# Mutating a minibinder against a lipocalin-like protein

The target was a lipocalin-like domain-containing protein from Rhodobacterales.

Target sequence: MCFKPSIALGLSLLCLASPTYSAPDDACNYGTPDAWAQVDATIVGSWQIVHHAGYVIAGPTTMPFPASGDIETMQIEMTSDGRLIGTHPEAPAPIEFIWADEPPWSFEAHAKADGAPAPLLSSTDVESMMGCKVDDLARLIGHSQVTMNGVTMDFTLRLMILGATSIYGIFQTSSIVNGVSVKSWRAVTMTR

Starting minibinder sequence: MTEEEREELEFLLDFVYYFILRSMGGGTSDEEIAEMMVKLILVITDYDKEDIKEMVDEFLERVR

All structures and binding effects described here were computed, and only experiments could confirm them.

## Trial 1: F19L/K39E

With F19L/K39E, the design was expected to be a weaker binder than the starting sequence, which remained the template for further mutation. In the binder's first helix, Phe19 had rested against target Val56, Met153, Thr173, Val182 and Lys183, whereas the smaller leucine reached only Met153. Glu39, in the second helix, kept lysine's contact with target Met63, so losing the aromatic ring was the likelier cause.

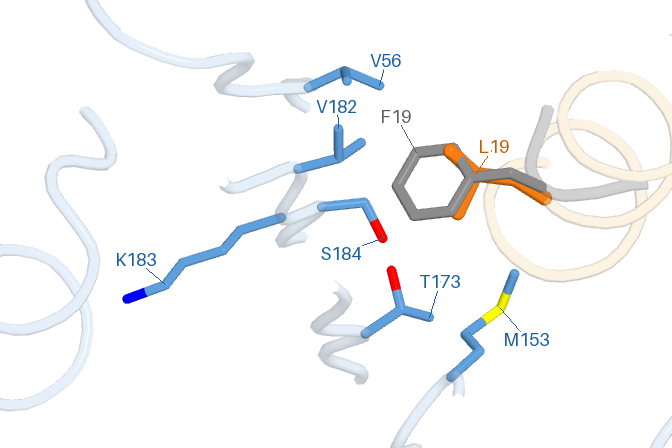
F19L, with the old side chain in gray, the new one in orange, and target residues including Val56, Met153 and Val182 in blue. Throughout, dashed lines are the polar contacts of just the one model drawn; only those that persist from model to model count as bonds in the text.

## Trial 2: F19L/S23N

F19L/S23N was also expected to give a weaker binder. The template's Ser23, a helical turn beyond Phe19, hydrogen-bonded to target Ser184. The variant could not be placed reliably on the target, leaving it unclear how the larger asparagine fitted.

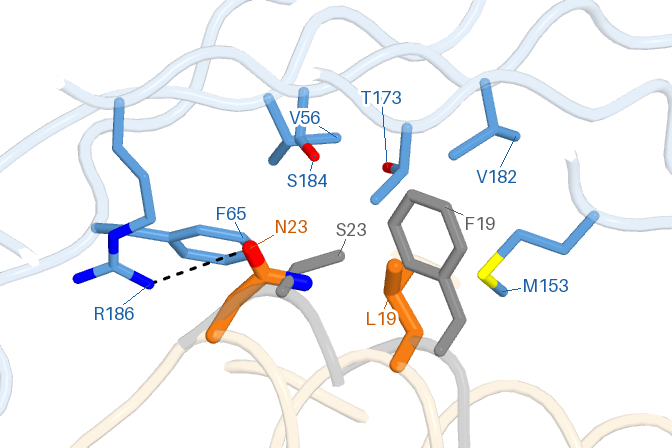
F19L/S23N beside target Val56, Met153, Ser184 and Arg186.

## Trial 3: F11L/L12I

Expected binding was about the same after F11L/L12I, and the template was kept. In the first helix, Phe11 had lain against target Met148, Asn149 and Val151, while leucine only grazed Asn149. Binder position 12 contributed little contact in either form. This part of the helix seemed tolerant, although new contacts from binder Ile44 may have offset a loss.

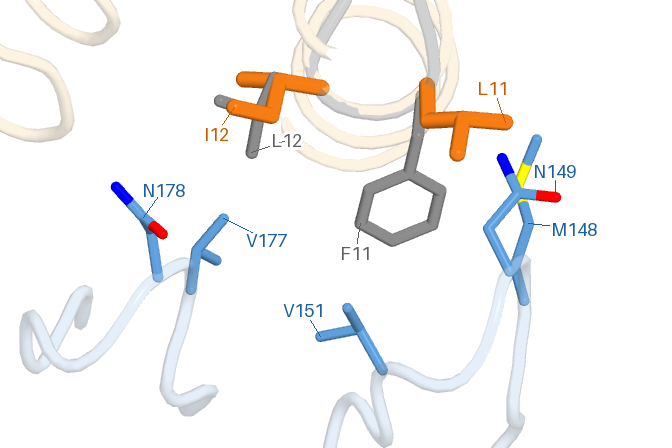
F11L/L12I near target Met148, Asn149, Val151 and Asn178.

## Trial 4: R22Q/T28Y

R22Q/T28Y was expected to make a stronger binder and became the template. In the binder's loop, Thr28 had made no lasting contact. Tyrosine lay along target Pro66, Ala67 and Ser68, hydrogen-bonding to Arg186 and to the backbone of Pro66 and Ser68.

In the first helix, Gln22 gave up arginine's contact with target Glu90, kept Phe155 and added Met153. Tyrosine's flat ring and polar tip plausibly suited the target loop, but neither mutation was tested alone.

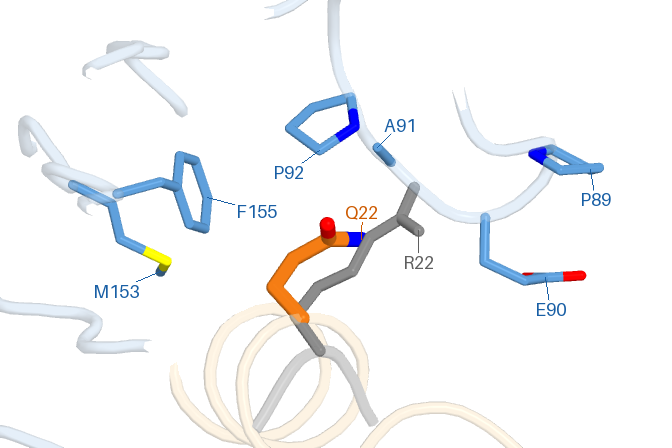
R22Q among target Glu90, Met153 and Phe155.

## Trial 5: E8H/Y18V

The E8H/Y18V variant was expected to bind about as well as the template and was not adopted. In the first helix, His8 preserved glutamate's hydrogen bond to target Asn178. Val18 lost tyrosine's contact with target Val146 but still met Met148 and Met153, suggesting that a small hydrophobic side chain could serve beside these flexible methionines.

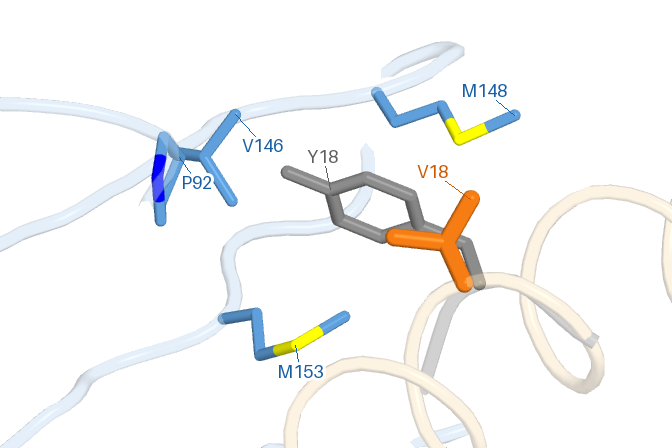
Y18V facing target Val146, Met148 and Met153.

## Trial 6: F19I/M24E

A far weaker binder was expected from F19I/M24E, and no dependable complex emerged. The template's Met24, late in the first helix, sat against target Phe65. Placing a charge beside that nonpolar ring could have been costly, as could removing the binder's own ring at position 19.

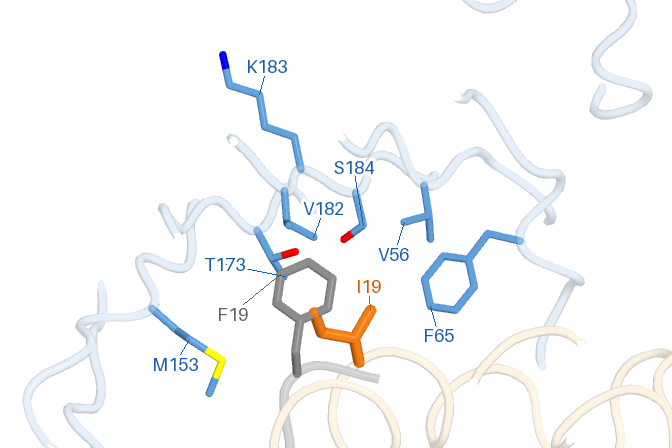
F19I with target Val56, Phe65, Met153 and Val182.

## Trial 7: S23A/I44V

The design carrying S23A/I44V was expected to be a stronger binder, and both mutations entered the template. Ala23 lost serine's hydrogen bonds to target Thr173 and Ser184 but kept its backbone bond to Arg186. In the second helix, Val44 retained contact with target Val177 and Asn178, adding Val180 and a backbone hydrogen bond to Asn178.

Binder Phe19 also gained target Ser175, while binder Glu8 lost its bond to Asn178. The smaller side chains may have improved the fit enough to outweigh the missing hydrogen bonds.

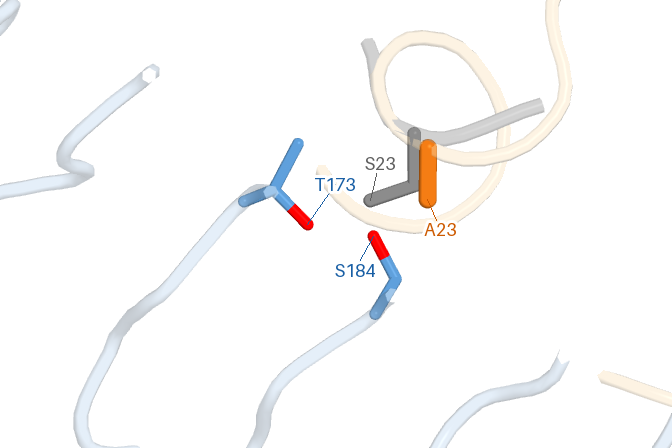
S23A next to target Thr173 and Ser184.

## Trial 8: G27Y/M36I

G27Y/M36I yielded what was expected to be a weaker binder. In the loop, Tyr27 kept glycine's backbone bond to target Asp70 and leaned on that residue, but neighbouring Gly26 lost its bond to target Ser68. In the second helix, Met36 had nestled against target Val56, Met63 and Phe65, whereas the shorter, branched isoleucine merely brushed the last two. Either loss could have mattered.

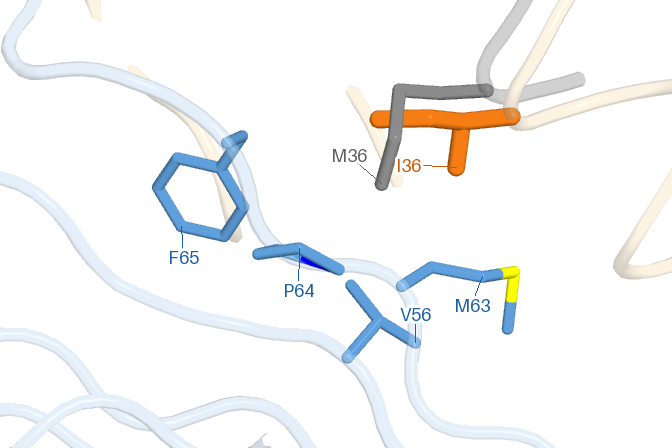
M36I opposite target Val56, Met63 and Phe65.

## Trial 9: A23Q/K39W

After A23Q/K39W, the design was expected to be a much weaker binder. Yet Gln23 hydrogen-bonded to target Thr173 and Ser184, and Trp39 spread beyond target Met63 to Val56, Ala58, Thr61 and Thr62. Meanwhile, binder Phe19 lost target Thr173, Ser175 and Lys183. The added bulk may have shifted that ring from its seat, at a cost the new contacts could not repay.

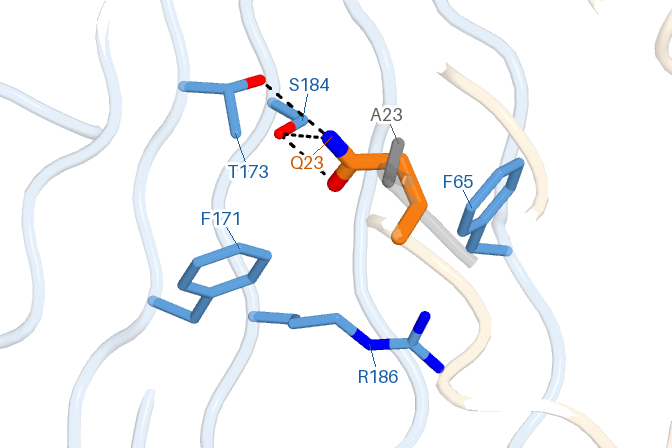
A23Q near target Thr173, Ser184 and Arg186.

## Trial 10: E8P/G27A

E8P/G27A was expected to produce a far weaker binder. The template's Glu8 had only skimmed target Asn178, and its Gly27 backbone had bonded to target Asp70. The variant's contacts were too uncertain to explain the result, though proline can disrupt a helix and alanine disfavors some loop conformations open to glycine.

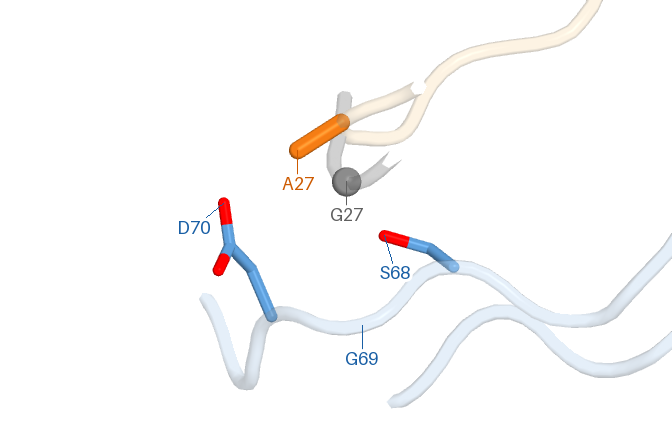
G27A alongside target Ser68, Gly69 and Asp70.

## Trial 11: F19M/L40F

The expectation for F19M/L40F was a much weaker binder, with no trustworthy arrangement on the target. In the template, Phe19 and the second helix's Leu40 both touched target Val182. Removing a ring from one position and adding one at the other may have spoiled their shared fit.

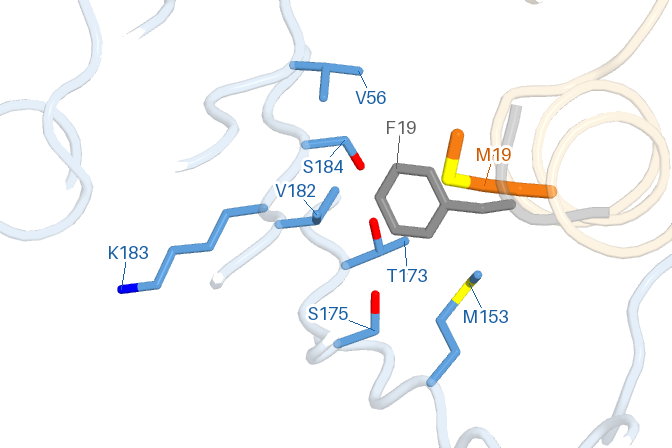
F19M amid target Val56, Met153, Ser175 and Val182.

## Trial 12: Y28F/K39R

Y28F/K39R was expected to be a far weaker binder, and its position on the target was unresolved. Phenylalanine lacked the hydroxyl available to Tyr28 for hydrogen bonding around target Pro66, Ser68 and Arg186. That loss was a plausible cause, although replacing binder Lys39 with arginine beside target Met63 could also have contributed.

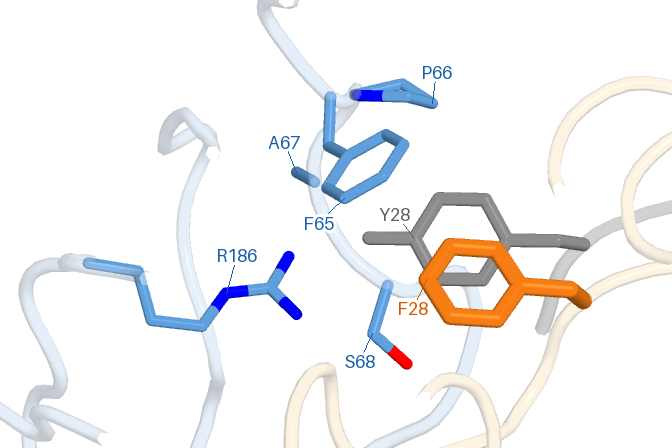
Y28F by target Pro66, Ala67, Ser68 and Arg186.

## Trial 13: F19Y/A23S

Introducing F19Y/A23S was expected to give a much weaker binder. Of phenylalanine's target partners, Tyr19 kept only Met153, meeting Val146 and Met148 instead. Ser23 made only glancing contacts and lacked alanine's backbone bond to target Arg186. Since earlier templates had accommodated serine, tyrosine's extra hydroxyl in a largely nonpolar site was the more likely source of the rearrangement.

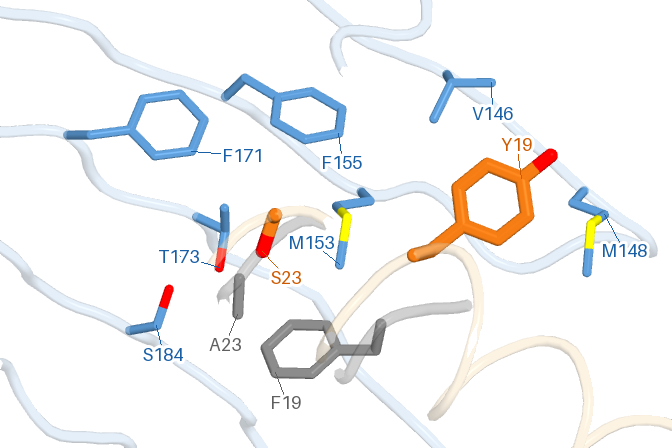
F19Y/A23S with target Val146, Met148, Met153 and Thr173.

## Trial 14: F19I/L40D

With F19I/L40D, a far weaker binder was expected, and the complex could not be modelled with confidence. The template's Leu40 had covered target Met63 and Val182, a hydrophobic surface probably ill suited to a charged aspartate. The simultaneous loss of binder Phe19 prevented separating the two effects.

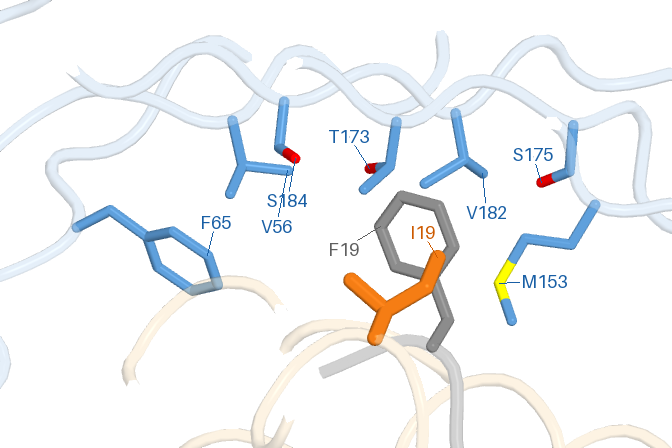
F19I beside target Val56, Met153, Thr173 and Ser175.

## Trial 15: F15V

F15V alone was expected to make a stronger binder and was carried into the template. In the first helix, valine kept phenylalanine's contacts with target Val151 and Val177 while giving up Met153 and Ser175. The contacts did not explain the gain, though a compact side chain may have fitted more easily against the target valines.

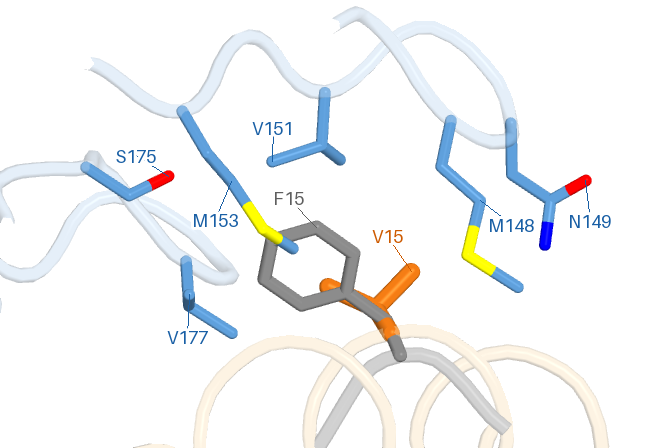
F15V near target Val151, Met153, Ser175 and Val177.

## Trial 16: L40W/V44Y

The L40W/V44Y variant was expected to be a much weaker binder, and no clear binding geometry was found. The template's Leu40 and Val44 had lain against a surface including target Met63, Val177, Val180 and Val182. Large aromatic replacements may have held the second helix away from it.

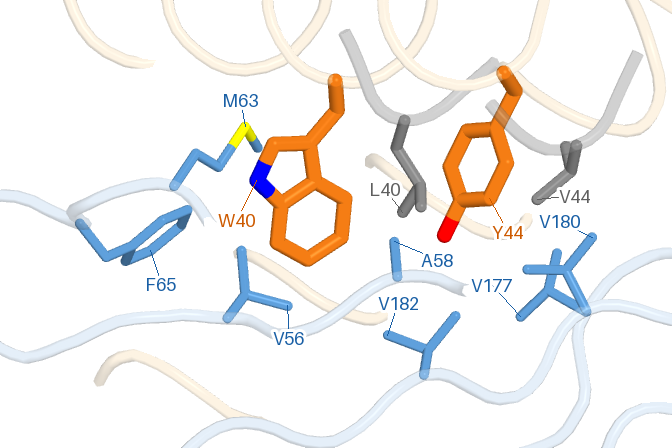
L40W/V44Y facing target Met63, Val177, Val180 and Val182.

## The final design and what the target favored

The best design combined F15V/R22Q/S23A/T28Y/I44V. It was expected to be a far stronger binder than the start, and its interface was predicted with confidence.

Final sequence: MTEEEREELEFLLDVVYYFILQAMGGGYSDEEIAEMMVKLILVVTDYDKEDIKEMVDEFLERVR

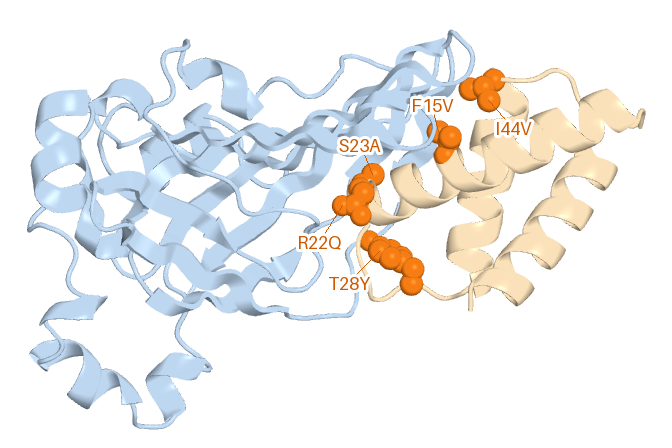
The final complex, with the target in pale blue, the binder in pale orange and the mutated side chains as orange spheres.

The predictions favored phenylalanine at binder position 19, seated on the target's strands among Val56, Met153 and Val182. Every replacement fared worse, although each came with a second mutation. They also favored a binder loop with Gly26 and Gly27 making backbone hydrogen bonds, and Tyr28 offering a ring and hydroxyl near target Pro66, Ser68 and Arg186.

Around these apparent anchors, the preferred binder residues were small or moderately sized and nonpolar: Val15, Ala23, Met24, Met36, Leu40 and Val44. Positions 11, 12 and 18 looked more forgiving. Though drawn from paired mutations, the predictions argued against charge at 24 or 40, added bulk at 23, 27, 40 or 44, and proline at 8. Extra contacts alone did not ensure stronger predicted binding, particularly when Phe19 lost some of its own.